The binder covers a mostly apolar patch of strands and loops on an MPT63-like domain-containing protein from Nocardiaceae, together with the target's N-terminal segment, where a cluster of arginines gives way to a run of hydrophobic residues. The binder itself is a 92-residue minibinder. All the structures and binding effects described here are computed, and none has been measured.

Target sequence: MIITPSRRLARYAVLPVTALAVAGVAHATAGAADAGTLPTDGPTIAMTITNATDAPMVLQDSSNPYGQWMSAPRGFLAPHSTEIVTAYNNDPNGVGVDVTYALPGGAQAVFAANNYRGASSLDGTRITGVAGAYGINPTLDTGFPNLNAGYVLVGHP

Starting binder: LDLGKYEEAVVVMKDDLEEIERIADEVEEAIEEVEEEEGLDDDTPAVIMINPKWYMLIIGFSSDAIRERLRELLSEYDNVRSYKPEPGEVIR

This is the structural model for those sequences.
Amino acid sequence: MIITPSRRLARYAVLPVTALAVAGVAHATAGAADAGTLPTDGPTIAMTITNATDAPMVLQDSSNPYGQWMSAPRGFLAPHSTEIVTAYNNDPNGVGVDVTYALPGGAQAVFAANNYRGASSLDGTRITGVAGAYGINPTLDTGFPNLNAGYVLVGHP
Amino acid sequence: LDLGKYEEAVVVMKDDLEEIERIADEVEEAIEEVEEEEGLDDDTPAVIMINPKWYMLIIGFSSDAIRERLRELLSEYDNVRSYKPEPGEVIR
């Protein structure tokens, strides 16, 4: 019997990459939630999430119990990368969301936005699990009805 | 590496490189068994990637048979995530 080797599974060791500062991170500041046109007849959330670490972020969970995602959280947010997550609710009462990423070393990053009349906040935003390696710097730019927030995940040396 | 050409990616995260390497070996063997059973003749029906800095294993694939086999193999681990890669997604 002649067996021709037809293929092999590709197996890579992904080497650590010293990320160059990408100028695009500085450009992720506009309240232009560039997820296309957001609805104008109800409250919205735009979350600009920047991974300013050398660590990958892997989506663990997301919660949007009363609205819908217009641009859903990515399953993987690479080191030194930025995404814009957007949500909408056609009910004028508001919309609240959580996005949780698993981090290397047993930590999780929770990014929260609460867009309610008179009570807009980023409360719930935190690192959970194994402490000490990461932090989040949240900034609330605008609140109800069109909440716009920035979050920067940082490493602690 | 272009993970975006696969329909699904599975990520395993641990705190020990030897554990990640052992799981990668189990995954490789399981995929080879599926390929033989299903008669797959693609050159790269799956990709297995280890990131040793983060103790992370990533598996990209598009076969339903591989999906089911991996679900069974990895069901005992609690640090397993799956997602659909974005077109053009690159893992570093």

In the starting model, the binder's second strand pairs with the N-terminal segment through backbone hydrogen bonds, while acidic residues on its first helix meet the arginines. Binder residues Val11, Met13, Trp54, Met56, Arg81 and Tyr83 lie across the patch.

After M13V and N51G, the binder is predicted to lose affinity relative to the start. Met13 originally rests against target Val58, Ala102 and Pro104, and Asn51 against target Val14, but the variant cannot be placed reliably. Valine lacks methionine's reach and glycine tends to loosen a strand, so either mutation could be responsible. Neither is kept.

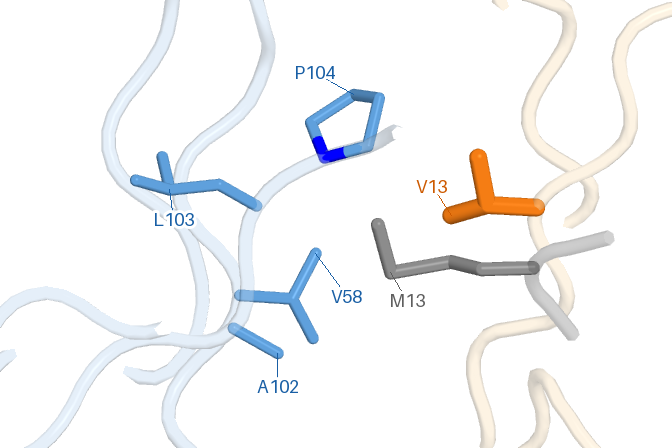
M13V beside target Val58, Ala102, Leu103 and Pro104, with the old side chain gray, the new one orange and the target's residues blue. Here and below, any dashes link polar atoms that lie close in one sampled model; the text counts only contacts that most of the models share.

Introducing P45E and E89V into the starting design lowers its predicted affinity sharply. Both are loop positions at the margin, Pro45 grazing target Leu9 and Glu89 grazing target Arg74 and Phe76, and the variant has no dependable binding mode. Such light contacts do not explain so large a loss, though the proline may help shape the loop leading into the second strand. The start remains the best design so far.

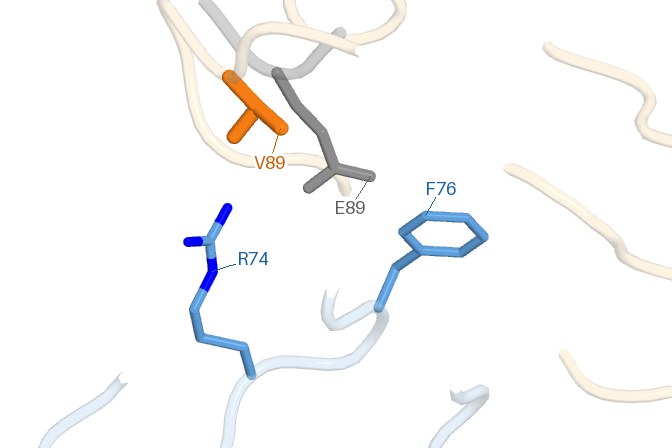
E89V near target Arg74 and Phe76, with the variant laid onto the earlier design's pose.

With R81H and E89V, modelled binding comes out stronger than for the start. His81 keeps the arginine's contacts with target Val58 and Gln60 and adds Ala102, whereas Val89 makes no lasting contact. The binder shifts, and its Asn51 leaves target Val14. A compact ring plausibly suits this largely apolar spot better than a long charged chain, although the histidine is never tested alone. Both mutations are carried forward.

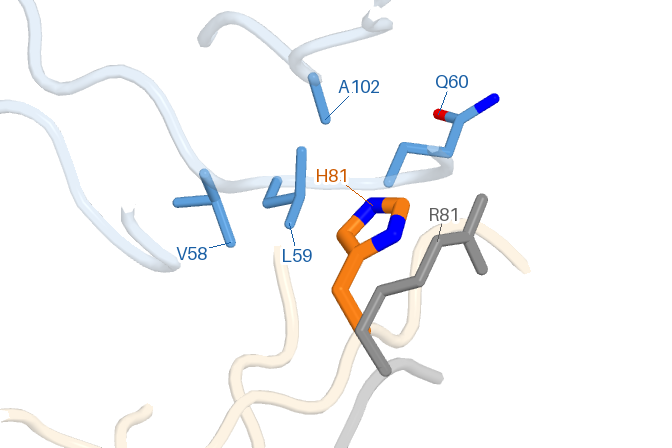
R81H among target Val58, Leu59, Gln60 and Ala102.

Following E21M and I50M, the binder is expected to bind less tightly than the best design so far. In that design's model, the target's extreme N-terminus lies against the binder, with Glu21 hydrogen bonding to the backbone of target Met1 and Ile50 touching target Ile3. Met21 cannot make that bond and loses contact, while Met50 sits against target Tyr12 and pairs with the backbone of Ala13 and Leu15. The cost may lie in the lost polar contact or in methionine's weaker preference for strands. The pair is dropped.

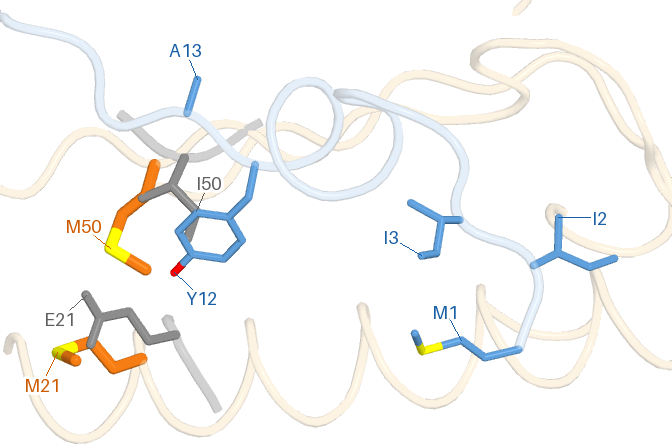
I50M and E21M with target Met1, Ile3, Tyr12 and Ala13.

After N51D and V90L, the binder shows a predicted gain in affinity. Asn51 only brushes target Leu15, but Asp51 settles against target Val17, and Leu90 reaches target Ala23 where valine had no regular partner. The shift costs the contact between binder Glu28 and target Leu9, and the hydrogen bond from binder Trp54 to the backbone of target Asp54. Engaging more of the hydrophobic run seems to outweigh those losses, and this becomes the best design so far.

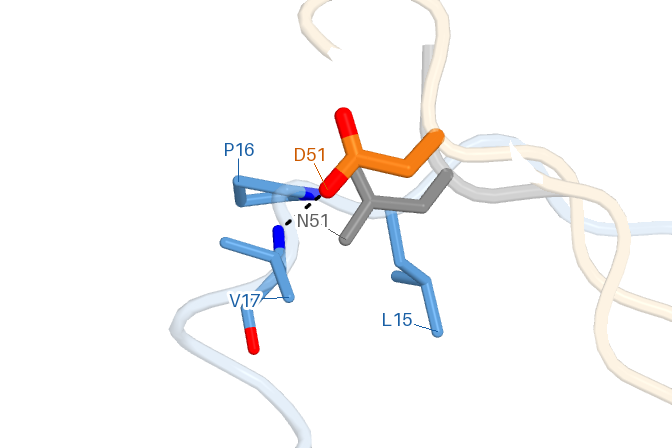
N51D alongside target Leu15, Pro16 and Val17.

Introducing E35R and I50V leaves computed affinity about where it was. Glu35 forms salt bridges with target Arg7 and Arg11, while Arg35 merely skims target Ser6. Ile50 leans on target Tyr12 and pairs with the backbone of Leu15, whereas Val50 pairs with the backbone of Tyr12. Unless the two effects cancel, those salt bridges seem dispensable and valine, also beta-branched, an adequate substitute. The mutations are not adopted.

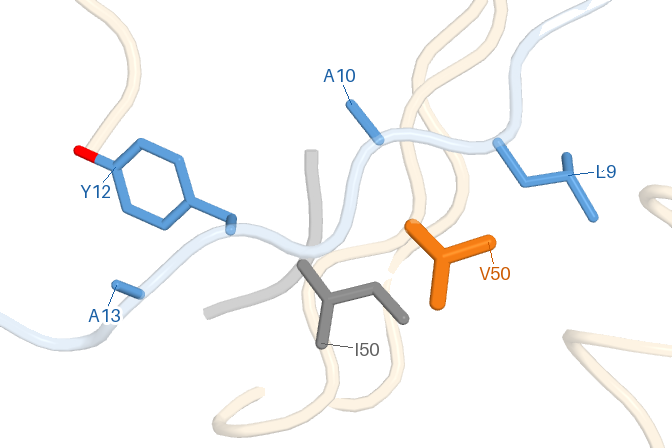
I50V with target Leu9, Ala10, Tyr12 and Ala13.

With I31V and W54P, predicted binding comes out far weaker than for the best design so far. Binder position 31 has no stable contact before or after. Trp54, however, spreads over target Asp54, Ala55, Pro56 and Pro104, and proline manages only a glancing touch on target Ala78 and Pro79. As the binder slides, its Val11 loses target Val58 and its Met13 loses target Ala102 and Leu103. The broad indole probably holds this region in place, and the variant is discarded.

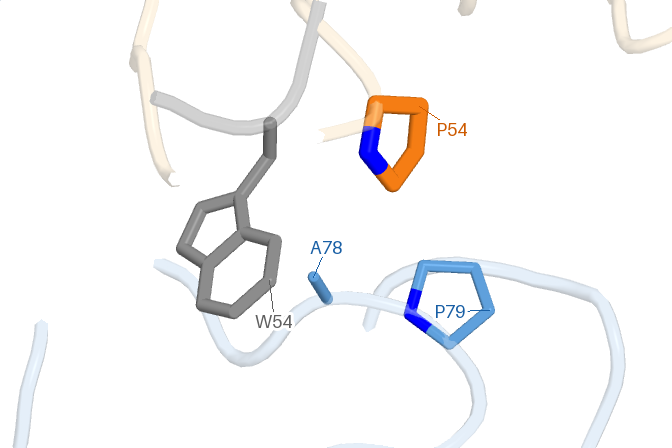
W54P near target Ala78 and Pro79, with the old binder laid onto the new pose.

Following I50A and L90I, the binder is predicted to bind much less tightly. Ala50 gives up both the packing against target Tyr12 and the backbone pairing with Leu15, and only grazes Val14 and Val17. Ile90 loses the leucine's hold on target Ala23. Alanine offers little surface and favors strands poorly, which may explain why even the backbone bonding goes, but both mutations remove contacts. Neither is retained.

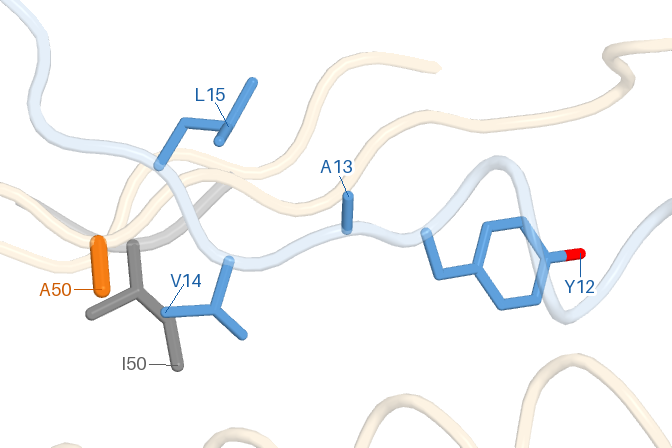
I50A beside target Tyr12, Ala13, Val14 and Leu15.

After L1I and V89F, the model shows a loss in affinity. The binder's first residue stays peripheral, trading faint contacts with target Leu15 and Ala19 for another with Ala13. Phe89 lies against target Leu20, where valine only brushed Ala21. The added hydrophobic contact looks favorable, so the contacts do not account for the result. The best design so far stands.

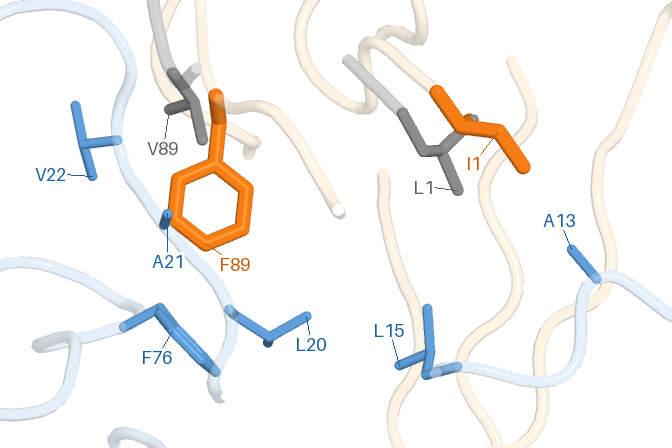
V89F and L1I with target Ala13, Leu15, Leu20 and Ala21.

Introducing T44V and I50E lowers predicted affinity. Val44 just reaches target Arg11, where threonine had no consistent contact. Glu50 still pairs with the target backbone, at Leu15 and Val17, but the packing against target Tyr12 is gone and the binder adopts a different pose. Backbone pairing apparently does not make up for a charged side chain at this position. Both mutations are set aside.

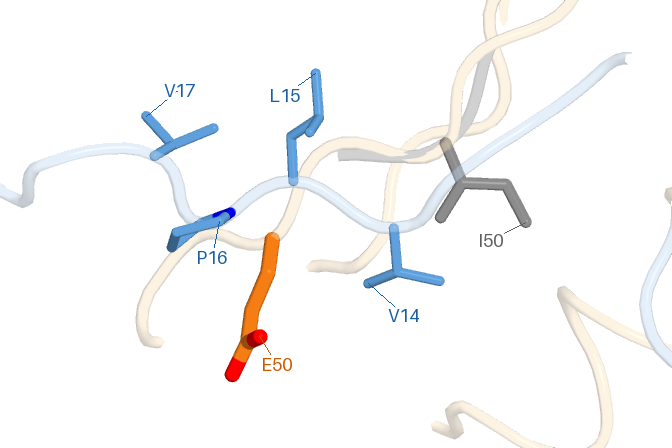
I50E along target Val14 to Val17, with the old binder laid onto the new pose.

With E32D and Y83K, computed binding is far weaker. The acid at binder position 32 simply switches its salt bridge from target Arg8 to Arg11. Tyr83 lies on target Gly75 and Phe76, whereas Lys83 finds no lasting partner. Binder Leu3 and Ile58 move onto Phe76, but His81 loses target Val58 and Gln60, and Met13 loses target Pro104. The missing ring, well suited to a flat glycine and an aromatic neighbor, is the likelier cause. The variant goes no further.

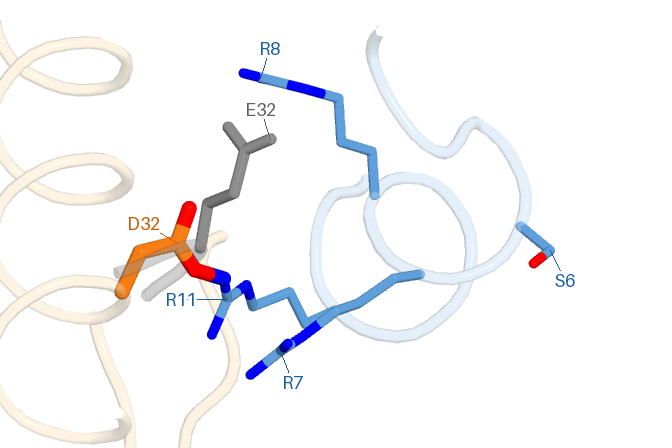
E32D among target Ser6, Arg7, Arg8 and Arg11.

Following E32N and M49L, the binder is expected to bind about as tightly as the best design so far. Asn32 forfeits the salt bridge to target Arg8 and only skims Arg11. Leu49 lets go of target Leu15 and grazes Ala13, but binder Ile91 takes up Leu15, perhaps compensating. That the charge at position 32 can go supports blaming Y83K in the previous trial. Nothing is carried forward.

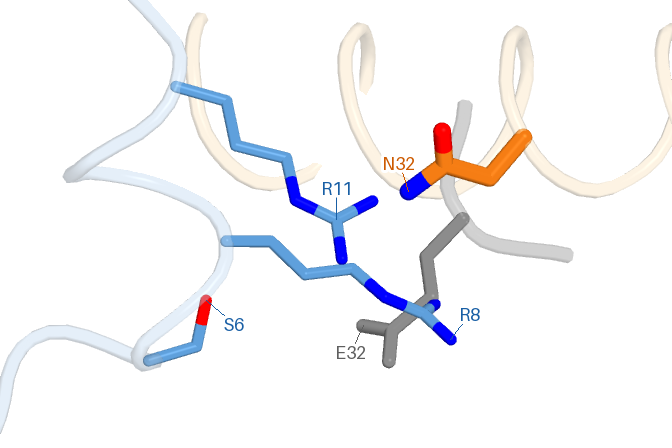
E32N near target Ser6, Arg8 and Arg11.

After M49Y and P52V, predicted affinity is essentially level with the best design so far. Tyr49 exchanges methionine's packing against target Leu15 for a light touch on Ala10, and Val52 brushes target Arg11 and Tyr12 where proline had no firm contact. The N-terminal segment seems able to settle in several ways, so the Met49 contact may not be essential. The design stays as it is.

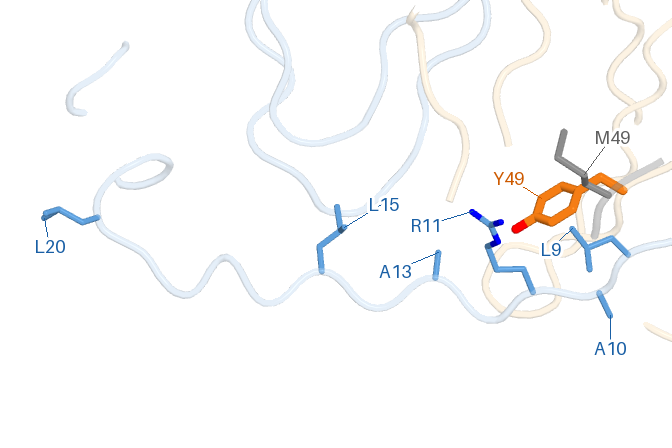
M49Y with target Ala10, Arg11, Ala13 and Leu15.

Introducing D51R and Y83K greatly lowers modelled affinity. Beforehand, Asp51 contacts target Val17 and Tyr83 covers target Gly75 and Phe76; afterwards there is no trustworthy pose to inspect. Y83K again accompanies a large loss, although adding positive charge to a binder that faces an arginine-rich segment could also contribute. Both mutations are dropped.

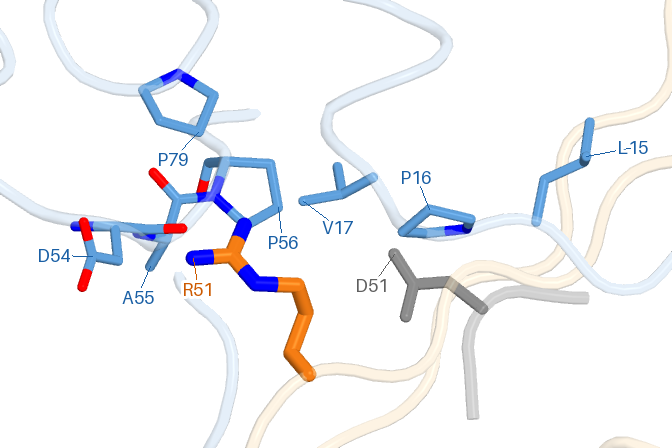
D51R near target Pro16, Val17, Asp54 and Pro56, with the variant laid onto the earlier design's pose.

With K14R and E28D, predicted binding comes out stronger. Glu28 only lies against target Arg8, whereas Asp28 forms a salt bridge with target Arg11, and in the adjusted pose binder Asp25 gains a hydrogen bond to target Tyr12. Neither lysine nor arginine at binder position 14 holds a contact. The shorter acid may let the helix sit more snugly, but an indirect effect of Arg14 cannot be excluded. Both mutations are kept.

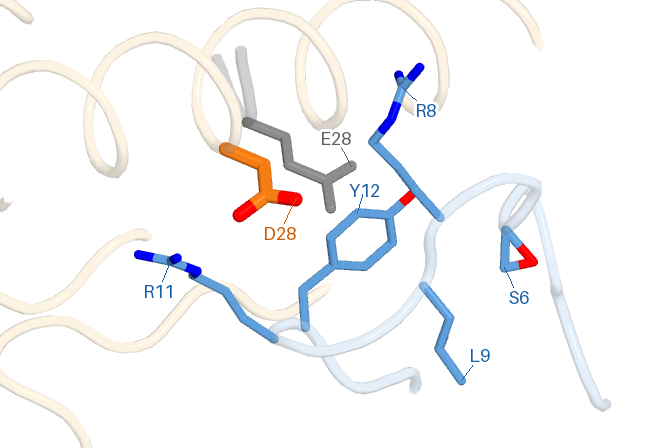
E28D among target Arg8, Leu9, Arg11 and Tyr12.

Following D51E and H81D, the binder is predicted to bind far less tightly. In the best design so far, Asp51 fits against target Pro16 and Val17 and hydrogen bonds to the Val17 backbone, while His81 covers target Val58, Gln60 and Ala102. The variant cannot be positioned with confidence. An extra methylene could spoil the first arrangement, and a carboxylate would be costly to bury in the second. Neither mutation is taken up.

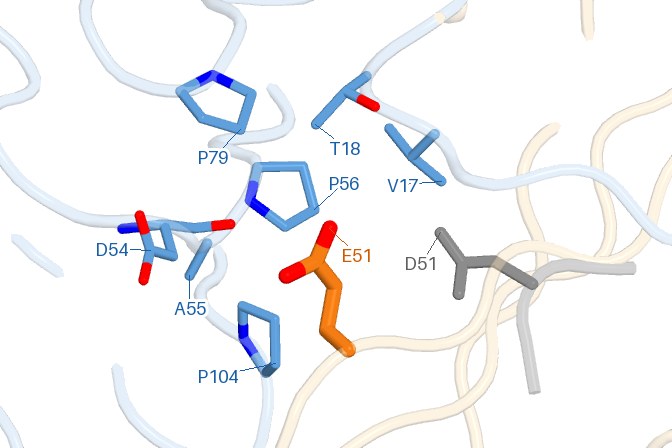
D51E near target Val17, Thr18, Asp54 and Pro56, with the variant laid onto the earlier design's pose.

After L3A and M49E, the binder shows a computed loss in affinity. Binder position 3 has no persistent contact either way. Residue 49 moves from target Leu15 to Leu20, and binder Leu1 also loses Leu15, though Ile48 gains backbone pairing with target Arg11 and Ile58 reaches Leu20. Since variants with leucine or tyrosine at position 49 hold their ground, the trouble may be a charge amid hydrophobic residues, with L3A possibly contributing. The pair is rejected.

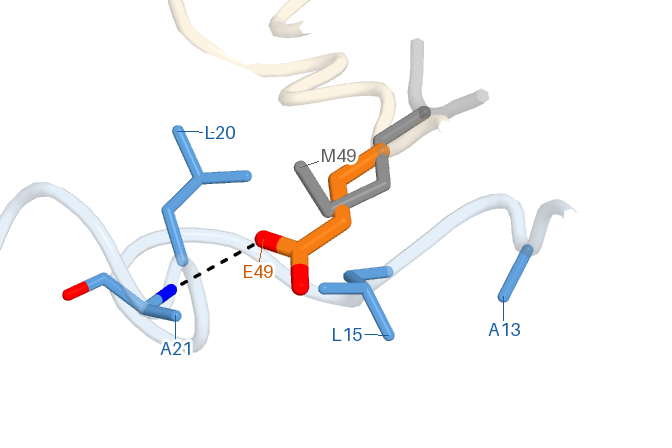
M49E with target Ala13, Leu15, Leu20 and Ala21.

The best design overall carries K14R, E28D, N51D, R81H, E89V and V90L. It is predicted to bind far better than the start, and its interface is modelled with confidence.

Final binder: LDLGKYEEAVVVMRDDLEEIERIADEVDEAIEEVEEEEGLDDDTPAVIMIDPKWYMLIIGFSSDAIRERLRELLSEYDNVHSYKPEPGVLIR

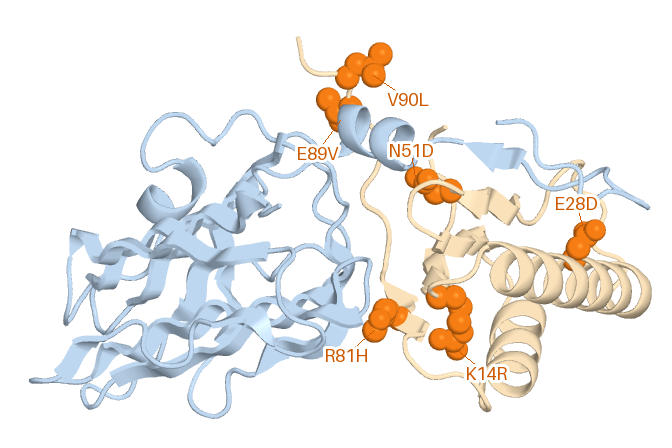
The whole final complex, with the target pale blue, the binder pale orange and the side chains that differ from the start as orange spheres.

The predictions favor, above all, close hydrophobic and aromatic coverage of the target's patch. That means binder Trp54 over target Asp54 to Pro56 and Pro104, binder Tyr83 on target Gly75 and Phe76, and a long apolar Met13 spanning target Val58 and Ala102 to Pro104, supported by binder Val11 and Met56. A compact histidine at binder position 81 completes the cover. Variants that remove Trp54 or Tyr83, or put an acid at 81, fare much worse, though mutations always come in pairs and individual roles remain inferences.

Along the N-terminal segment, the models favor a binder strand paired with the backbone of target Ala13 and Leu15, carrying an uncharged, hydrophobic residue at 49, a beta-branched one at 50 and aspartate at 51. On the binder's helix they favor Asp28 facing target Arg11 and Asp25 facing target Tyr12, while the acids at 32 and 35 appear replaceable. By these predictions, the things to avoid are charge at binder positions 49 and 50, a very small residue at 50, longer charged side chains at 51, and any loss of the aromatic rings that lie on the patch.